# Substitutions in a nanobody against a bacterial GIY-YIG nuclease family protein

The target was a bacterial GIY-YIG nuclease family protein, or possibly one domain of it.

Target sequence: MSCFYVYILYSSSADMYYVGSTNDIERRLSEHNRIKGKFTDRGIPWRLVYKEVFPDRSQALSRELSIKKMKSRQYIEDLISRSDRLSR

Starting nanobody (VHH), numbered sequentially along the chain: QWQLVESGGGLVQAGGSLRLSCTASGFTVSSYSMGWYRQTAGNEREWVAAILRDGYTFYADSVKGRFTISRDNAKNTVYLQMNSLKPEDTAVYYCAASRTPSVLLSGFVDYWGQGTPVTVSS

The two are predicted to dock like this:
Amino acid sequence: MSCFYVYILYSSSADMYYVGSTNDIERRLSEHNRIKGKFTDRGIPWRLVYKEVFPDRSQALSRELSIKKMKSRQYIEDLISRSDRLSR
Amino acid sequence: QWQLVESGGGLVQAGGSLRLSCTASGFTVSSYSMGWYRQTAGNEREWVAAILRDGYTFYADSVKGRFTISRDNAKNTVYLQMNSLKPEDTAVYYCAASRTPSVLLSGFVDYWGQGTPVTVSS
């Protein structure tokens, strides 16, 4: 079964969050933590702090965009704090 | 003990409306991703609508624009307003709850209701 994820990364060095979507979180996290000459290079290392799982790409993309449209750090922190820290 | 109890199903003419309710006990609906599934005989349950903990909603394409999911935290209840009903909406409707924000996938559903039958006659 293929799963699609909306994810949030955090960088302690930059004190920033990054929101994305992917079908492979491990590969995507590795890509974010590799120097590419992009804006996200400033925040290496990035850590996964939140995820949501969806059955298809369009649902994941819609959710990713809705989170980005909030343009609110507090909203992102509320999402993270509401998640079960021991989620399985 | 936890429980999800659906109500509001029944027989309705095509073009009509029904409102399904799902009341939770043993947990707070606002702490979970909540959703509605439906099932016809001989088929797997299919996802219909979902409301995430922050209130964001999703709908299956087949019901978009006709169905609305909502939540009343004071009553610990989730609703499915079904308008412009069609014979193909005939199914047993199930309430679902997921601790993960992913009630759209049946494998991640933690709690299921007993189901409430809906029949839409032509």

All structures and binding outcomes here were computed, and none was measured experimentally.

## Step 1: Asp54His

With Asp54His in place, the target was predicted to be engaged far worse than by the starting design, which remained the incumbent. In the binder's CDR2, Asp54 had formed a salt bridge with target Arg63, hydrogen-bonded to Tyr75, and rested against Tyr75 and Leu79. The variant could not be placed reliably on the target. Histidine is bulkier and lacks the negative charge, so it probably could not sustain these polar interactions.

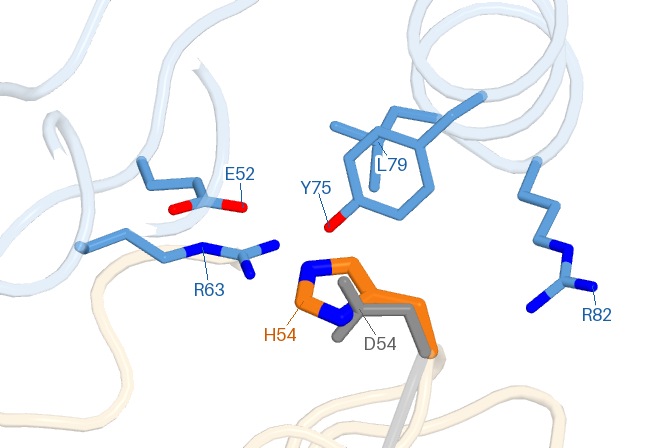
Asp54His overlaid on the earlier pose, with the old side chain gray, the new one orange, and target residues including Arg63, Tyr75 and Leu79 blue. The close-ups each come from a single predicted structure, whose polar contacts are dashed; the text counts only contacts that most of the models share.

## Step 2: Phe58Leu

Once Phe58Leu was introduced, the nanobody became a tighter binder in the prediction. CDR2 Phe58 had lain against target Phe54, Gln59 and Arg63, and leucine kept Phe54 and Gln59. Elsewhere, binder Tyr56 gained a hydrogen bond to the target's Arg63 backbone, the backbone of binder Tyr59 gained one to target Gln59, and binder Pro101 reached target Tyr50. Binder Leu105 lost target Phe54.

The smaller side chain may have let neighbouring residues settle into hydrogen-bonding range in this background. The variant became the incumbent.

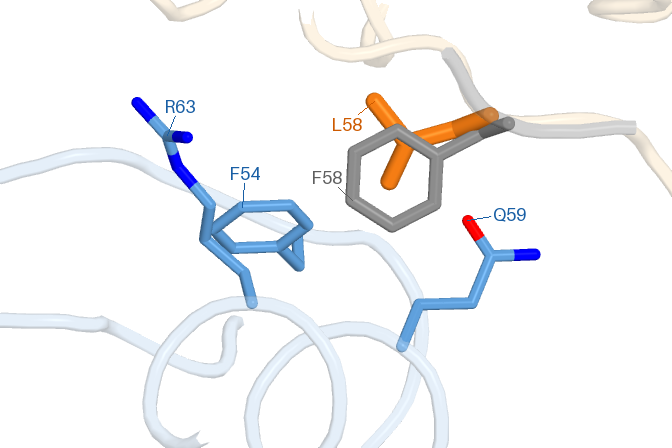
Phe58Leu beside target Phe54, Gln59 and Arg63.

## Step 3: Leu105Ile

In predicted binding, the Leu105Ile mutant looked like a wash. CDR3 Leu105 had touched target Val53 and Pro55, whereas isoleucine touched only Val53. Keeping a hydrophobic side chain on Val53 was apparently enough, and the incumbent retained leucine.

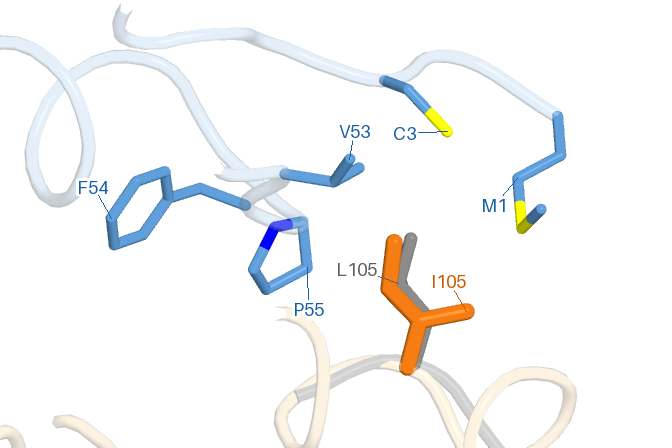
Leu105Ile with target residues including Val53, Phe54 and Pro55.

## Step 4: Phe108Asp

For Phe108Asp, computed binding to the target was about steady. The CDR3 phenylalanine had leaned on target Val53, while aspartate found no lasting partner. Binder Tyr56 also lost its hydrogen bond to the target's Arg63 backbone. Neither that bond nor the ring at 108 therefore seemed essential. The substitution was not kept.

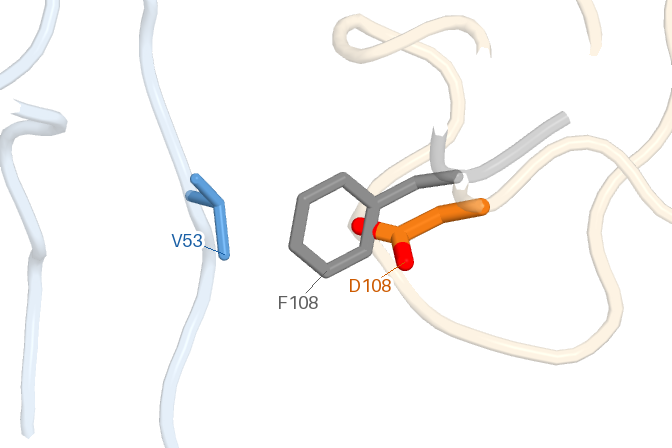
Phe108Asp shown with target Val53.

## Step 5: Tyr56Asp

Against the incumbent, the predicted binding of Tyr56Asp was judged far worse, and the variant was dropped. CDR2 Tyr56 had packed against Arg63 and Ser66 on a target helix and hydrogen-bonded to the Arg63 backbone. With aspartate, no dependable complex emerged. A negative charge near arginine might seem attractive, but the short side chain probably could not cover the helix as the ring had.

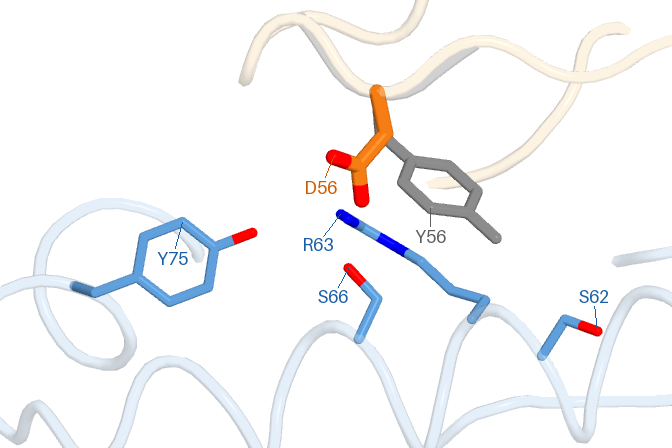
Tyr56Asp overlaid on the earlier pose, with target Ser62, Arg63, Ser66 and Tyr75.

## Step 6: Leu58Gln/Phe108Ile

Next to the incumbent, Leu58Gln/Phe108Ile was predicted to bind worse. Binder Gln58 still lay against target Phe54 and Gln59 and added a hydrogen bond to the Gln59 backbone, but the bond from the binder's Tyr59 backbone to that residue disappeared. Binder Ile108 preserved the contact with target Val53.

Placing a polar amide against target Phe54 may have cost more than the new bond returned, although neither substitution was tested alone. Both were discarded.

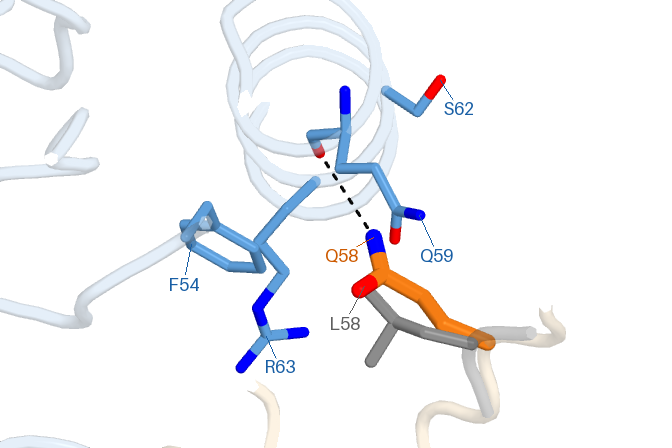
Leu58Gln beside target Phe54, Gln59, Ser62 and Arg63.

## Step 7: Leu104Val

With Leu104Val in place, the target was predicted to be engaged about as well as by the incumbent. Valine at this CDR3 position kept leucine's contacts with target Phe54 and Pro55, suggesting that a smaller aliphatic group could serve this nonpolar patch. Binder Arg53 picked up target Ser83 and binder Leu105 picked up target Met1, without evident benefit. The incumbent was unchanged.

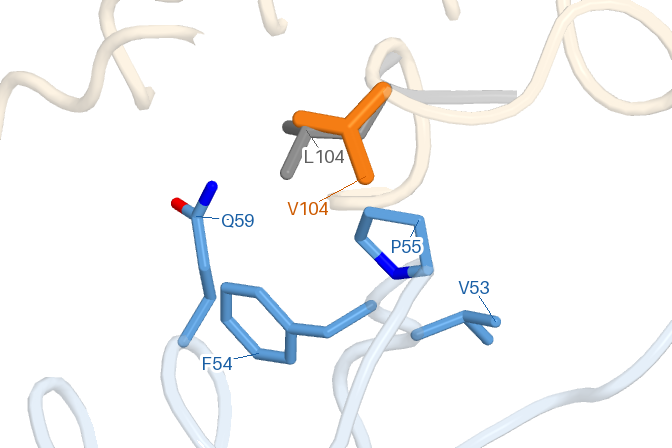
Leu104Val beside target Val53, Phe54, Pro55 and Gln59.

## Step 8: Leu104Ile/Phe108Ala

Once Leu104Ile/Phe108Ala was introduced, the nanobody was modelled as a tighter binder. Binder Ile104 held target Phe54 and Pro55 and also reached Val53, while Ala108 gave up the ring's contact with Val53. Binder Trp47 and Leu58 both lost target Gln59, and binder Leu52 lost target Arg63. Framework Asp61 came close to target Asp56, a potentially repulsive pairing.

Isoleucine may have taken over Val53 as the bulky ring withdrew, but these mixed contact changes did not clearly explain the gain, and neither substitution could be credited alone. Both were carried forward in the new incumbent.

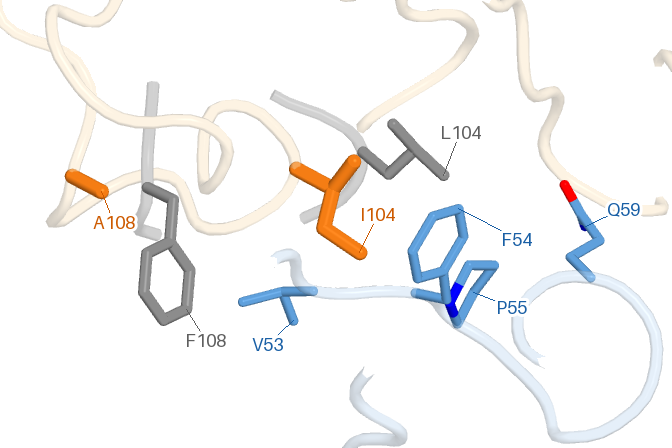
Leu104Ile/Phe108Ala with target Val53, Phe54, Pro55 and Gln59.

## Step 9: Asp54Tyr/Arg99Val

The Asp54Tyr/Arg99Val mutant looked like a large step backward in predicted binding and was set aside. It had no trustworthy placement on the target. The substitutions removed the carboxylate that had paired with target Arg63 and Tyr75, along with a CDR3 arginine that had touched target Leu86. Step 1 made the loss of Asp54 the likelier cause, though Arg99Val may have contributed.

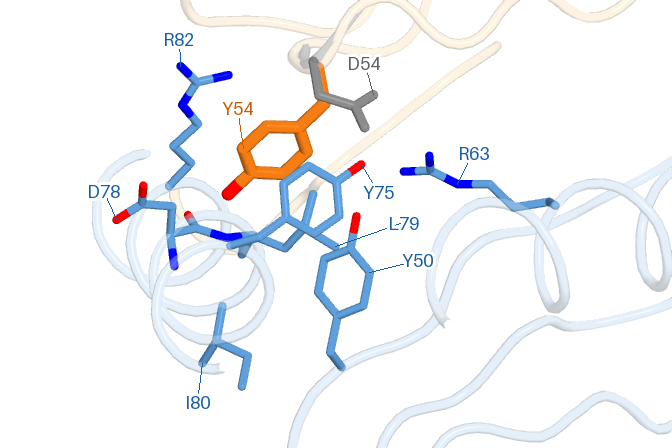
Asp54Tyr overlaid on the earlier pose, with target residues including Arg63, Tyr75, Leu79 and Arg82.

## Step 10: Asp54Arg/Ile104Leu

For Asp54Arg/Ile104Leu, predicted binding was far lower, and the incumbent stood. The bound arrangement was too uncertain to assign contacts. Binder Ile104 had covered target Val53, Phe54 and Pro55, but leucine had been tolerated there in earlier designs. Suspicion therefore fell mainly on Arg54, which would put a long, positive side chain beside target Arg63 in place of a salt bridge.

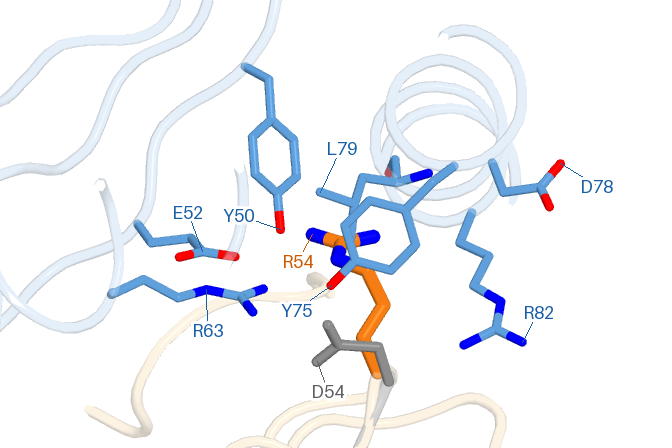
Asp54Arg overlaid on the earlier pose, with target residues including Glu52, Arg63, Tyr75 and Arg82.

## Step 11: Asp54Gln/Pro101Arg

Compared with the incumbent, Asp54Gln/Pro101Arg was judged far worse in computed binding, and no convincing complex formed. CDR3 Pro101 had sat against target Tyr50 and Glu52, with a backbone-to-backbone hydrogen bond to Val53. Arginine could have disturbed that fit along the target strand. Glutamine at binder position 54 could still offer hydrogen bonds, but no charge for target Arg63. The effects could not be separated, and neither substitution was kept.

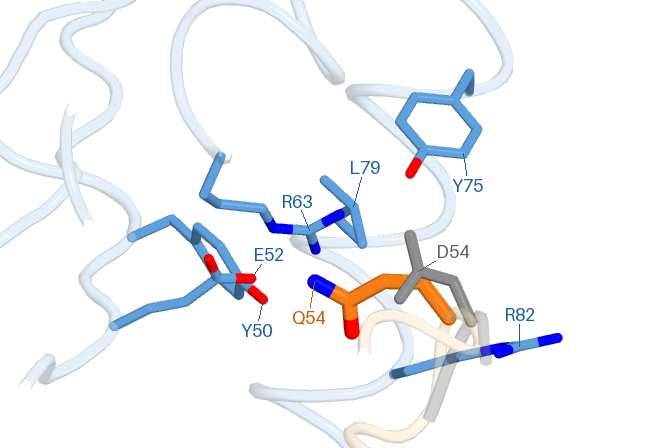
Asp54Gln overlaid on the earlier pose, with target residues including Arg63, Tyr75 and Leu79.

## Step 12: Tyr59Phe

Next to the incumbent, Tyr59Phe was expected to bind about equally well. This CDR2 residue hydrogen-bonded to target Gln59 through its backbone both before and after, which was probably why removing the side-chain hydroxyl mattered little. Tyrosine was retained.

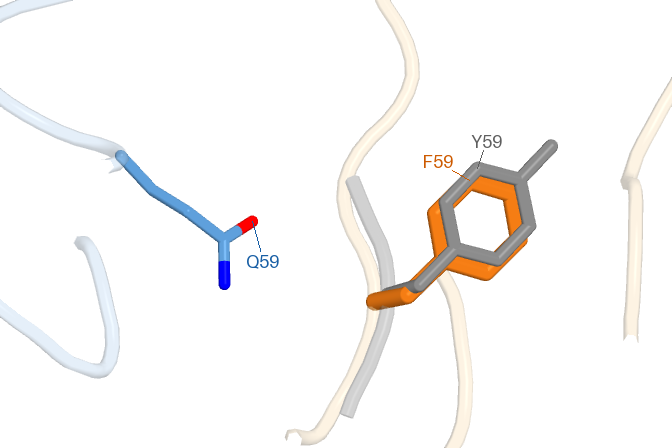
Binder Tyr59Phe beside target Gln59.

## Step 13: Asp54Thr

With Asp54Thr in place, modelled engagement of the target was far worse than for the incumbent. The variant had no well-defined binding position and was dropped. Threonine is close to aspartate in size and can form hydrogen bonds, so this single substitution suggested that the site at target Arg63 and Tyr75 needed the charged carboxylate itself.

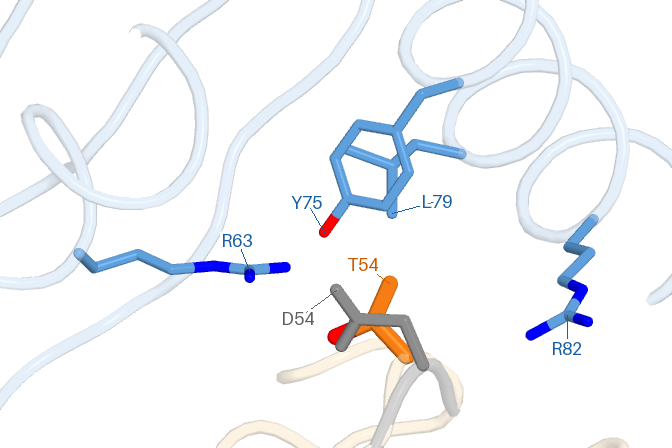
Asp54Thr overlaid on the earlier pose, with target Arg63, Tyr75, Leu79 and Arg82.

## Step 14: Tyr56Gln

Once Tyr56Gln was introduced, the nanobody became a far weaker binder in the prediction, with its placement unresolved. Glutamine is neutral and longer than aspartate, yet it too failed to replace tyrosine against target Arg63 and Ser66. Together with step 5, this pointed to loss of the aromatic ring as the shared problem. The incumbent kept Tyr56.

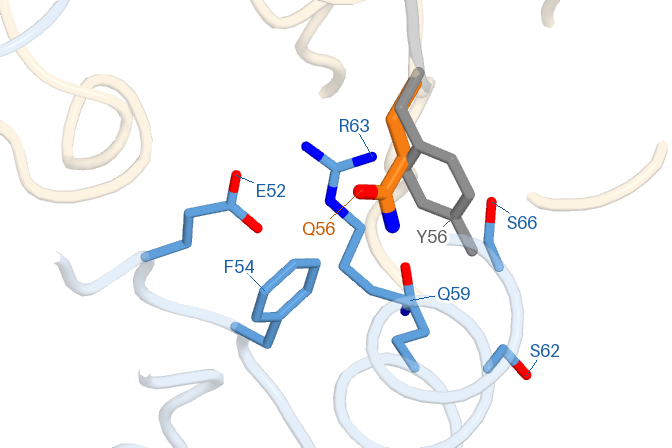
Tyr56Gln overlaid on the earlier pose, with target residues including Ser62, Arg63 and Ser66.

## Step 15: Leu58Phe

The Leu58Phe mutant looked like an improvement in predicted binding and became the incumbent. Binder Leu58 had been left touching only target Phe54, whereas phenylalanine reached both Phe54 and Pro55.

This reversed step 2, but in a design that now carried Ile104 and Ala108. Those substitutions may have shifted the interface so that the ring fitted against Pro55 instead of its original neighbours, target Gln59 and Arg63.

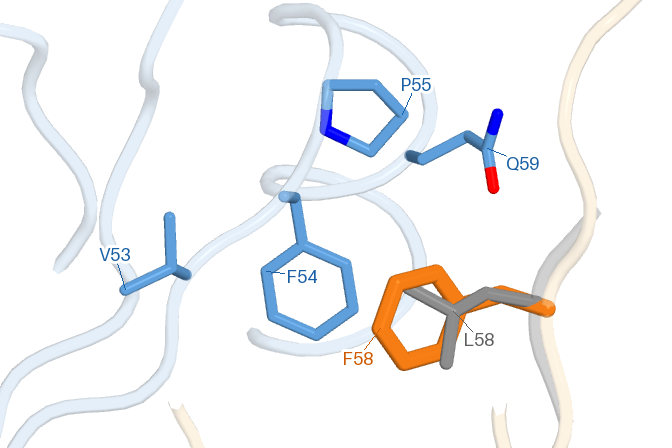
Leu58Phe beside target Val53, Phe54, Pro55 and Gln59.

## Step 16: Phe58Gly

For Phe58Gly, computed binding was far lower, and no reliable bound structure was obtained. Glycine removed the side chain that had covered target Phe54 and Pro55, probably leaving a gap and perhaps loosening the CDR2 backbone. The incumbent kept phenylalanine.

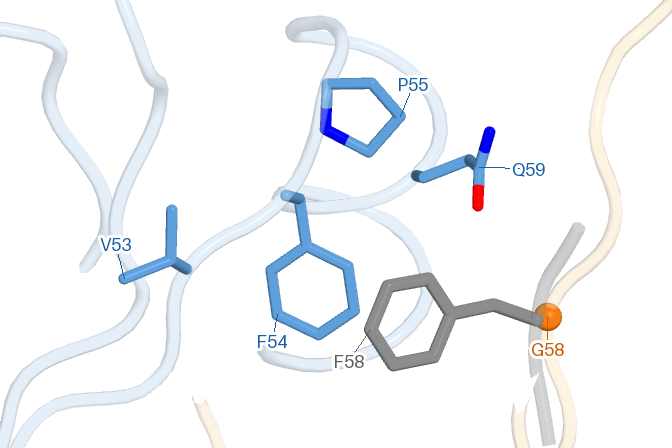
Phe58Gly overlaid on the earlier pose, with target Val53, Phe54, Pro55 and Gln59.

## The resulting design: Leu104Ile/Phe108Ala

The best design came from step 15. Because position 58 had returned to phenylalanine, it differed from the start only by Leu104Ile/Phe108Ala. It was predicted to bind far better than the starting nanobody, and its interface was modelled with confidence.

Final sequence: QWQLVESGGGLVQAGGSLRLSCTASGFTVSSYSMGWYRQTAGNEREWVAAILRDGYTFYADSVKGRFTISRDNAKNTVYLQMNSLKPEDTAVYYCAASRTPSVILSGAVDYWGQGTPVTVSS

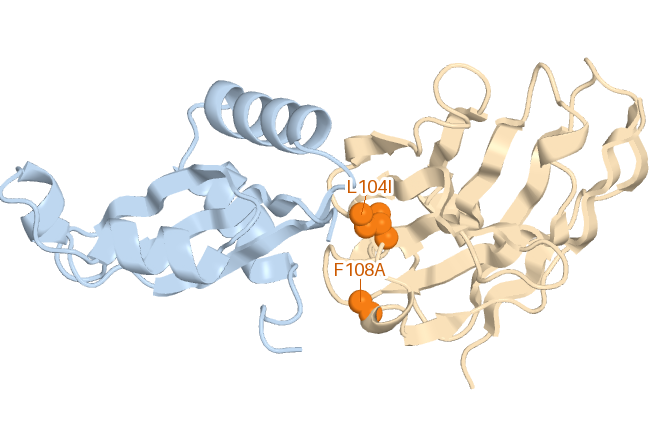
The whole final complex, with the target pale blue, the binder pale orange, and the Leu104Ile/Phe108Ala side chains as orange spheres.

## What this target wanted from a binder

In CDR2, the predictions favored aspartate at 54, paired with target Arg63 and Tyr75, and tyrosine at 56, lying against Arg63. They also favored a substantial hydrophobic side chain at binder position 58 against target Phe54. The choice between leucine and phenylalanine appeared to depend on CDR3, which made the position worth retesting after other changes.

In CDR3, they favored an aliphatic residue at 104 on the target's Val53, Phe54 and Pro55 patch, best of all isoleucine combined with alanine at 108. Binder position 105 accepted leucine or isoleucine, and position 59, which bonded through its backbone, accepted tyrosine or phenylalanine. Binder Pro101 lay along the target strand, though its importance was never isolated.

The predictions argued against replacing binder Asp54, trading Tyr56 for a smaller polar residue, or removing the side chain at 58. Less certainly, they also argued against a polar side chain at 58.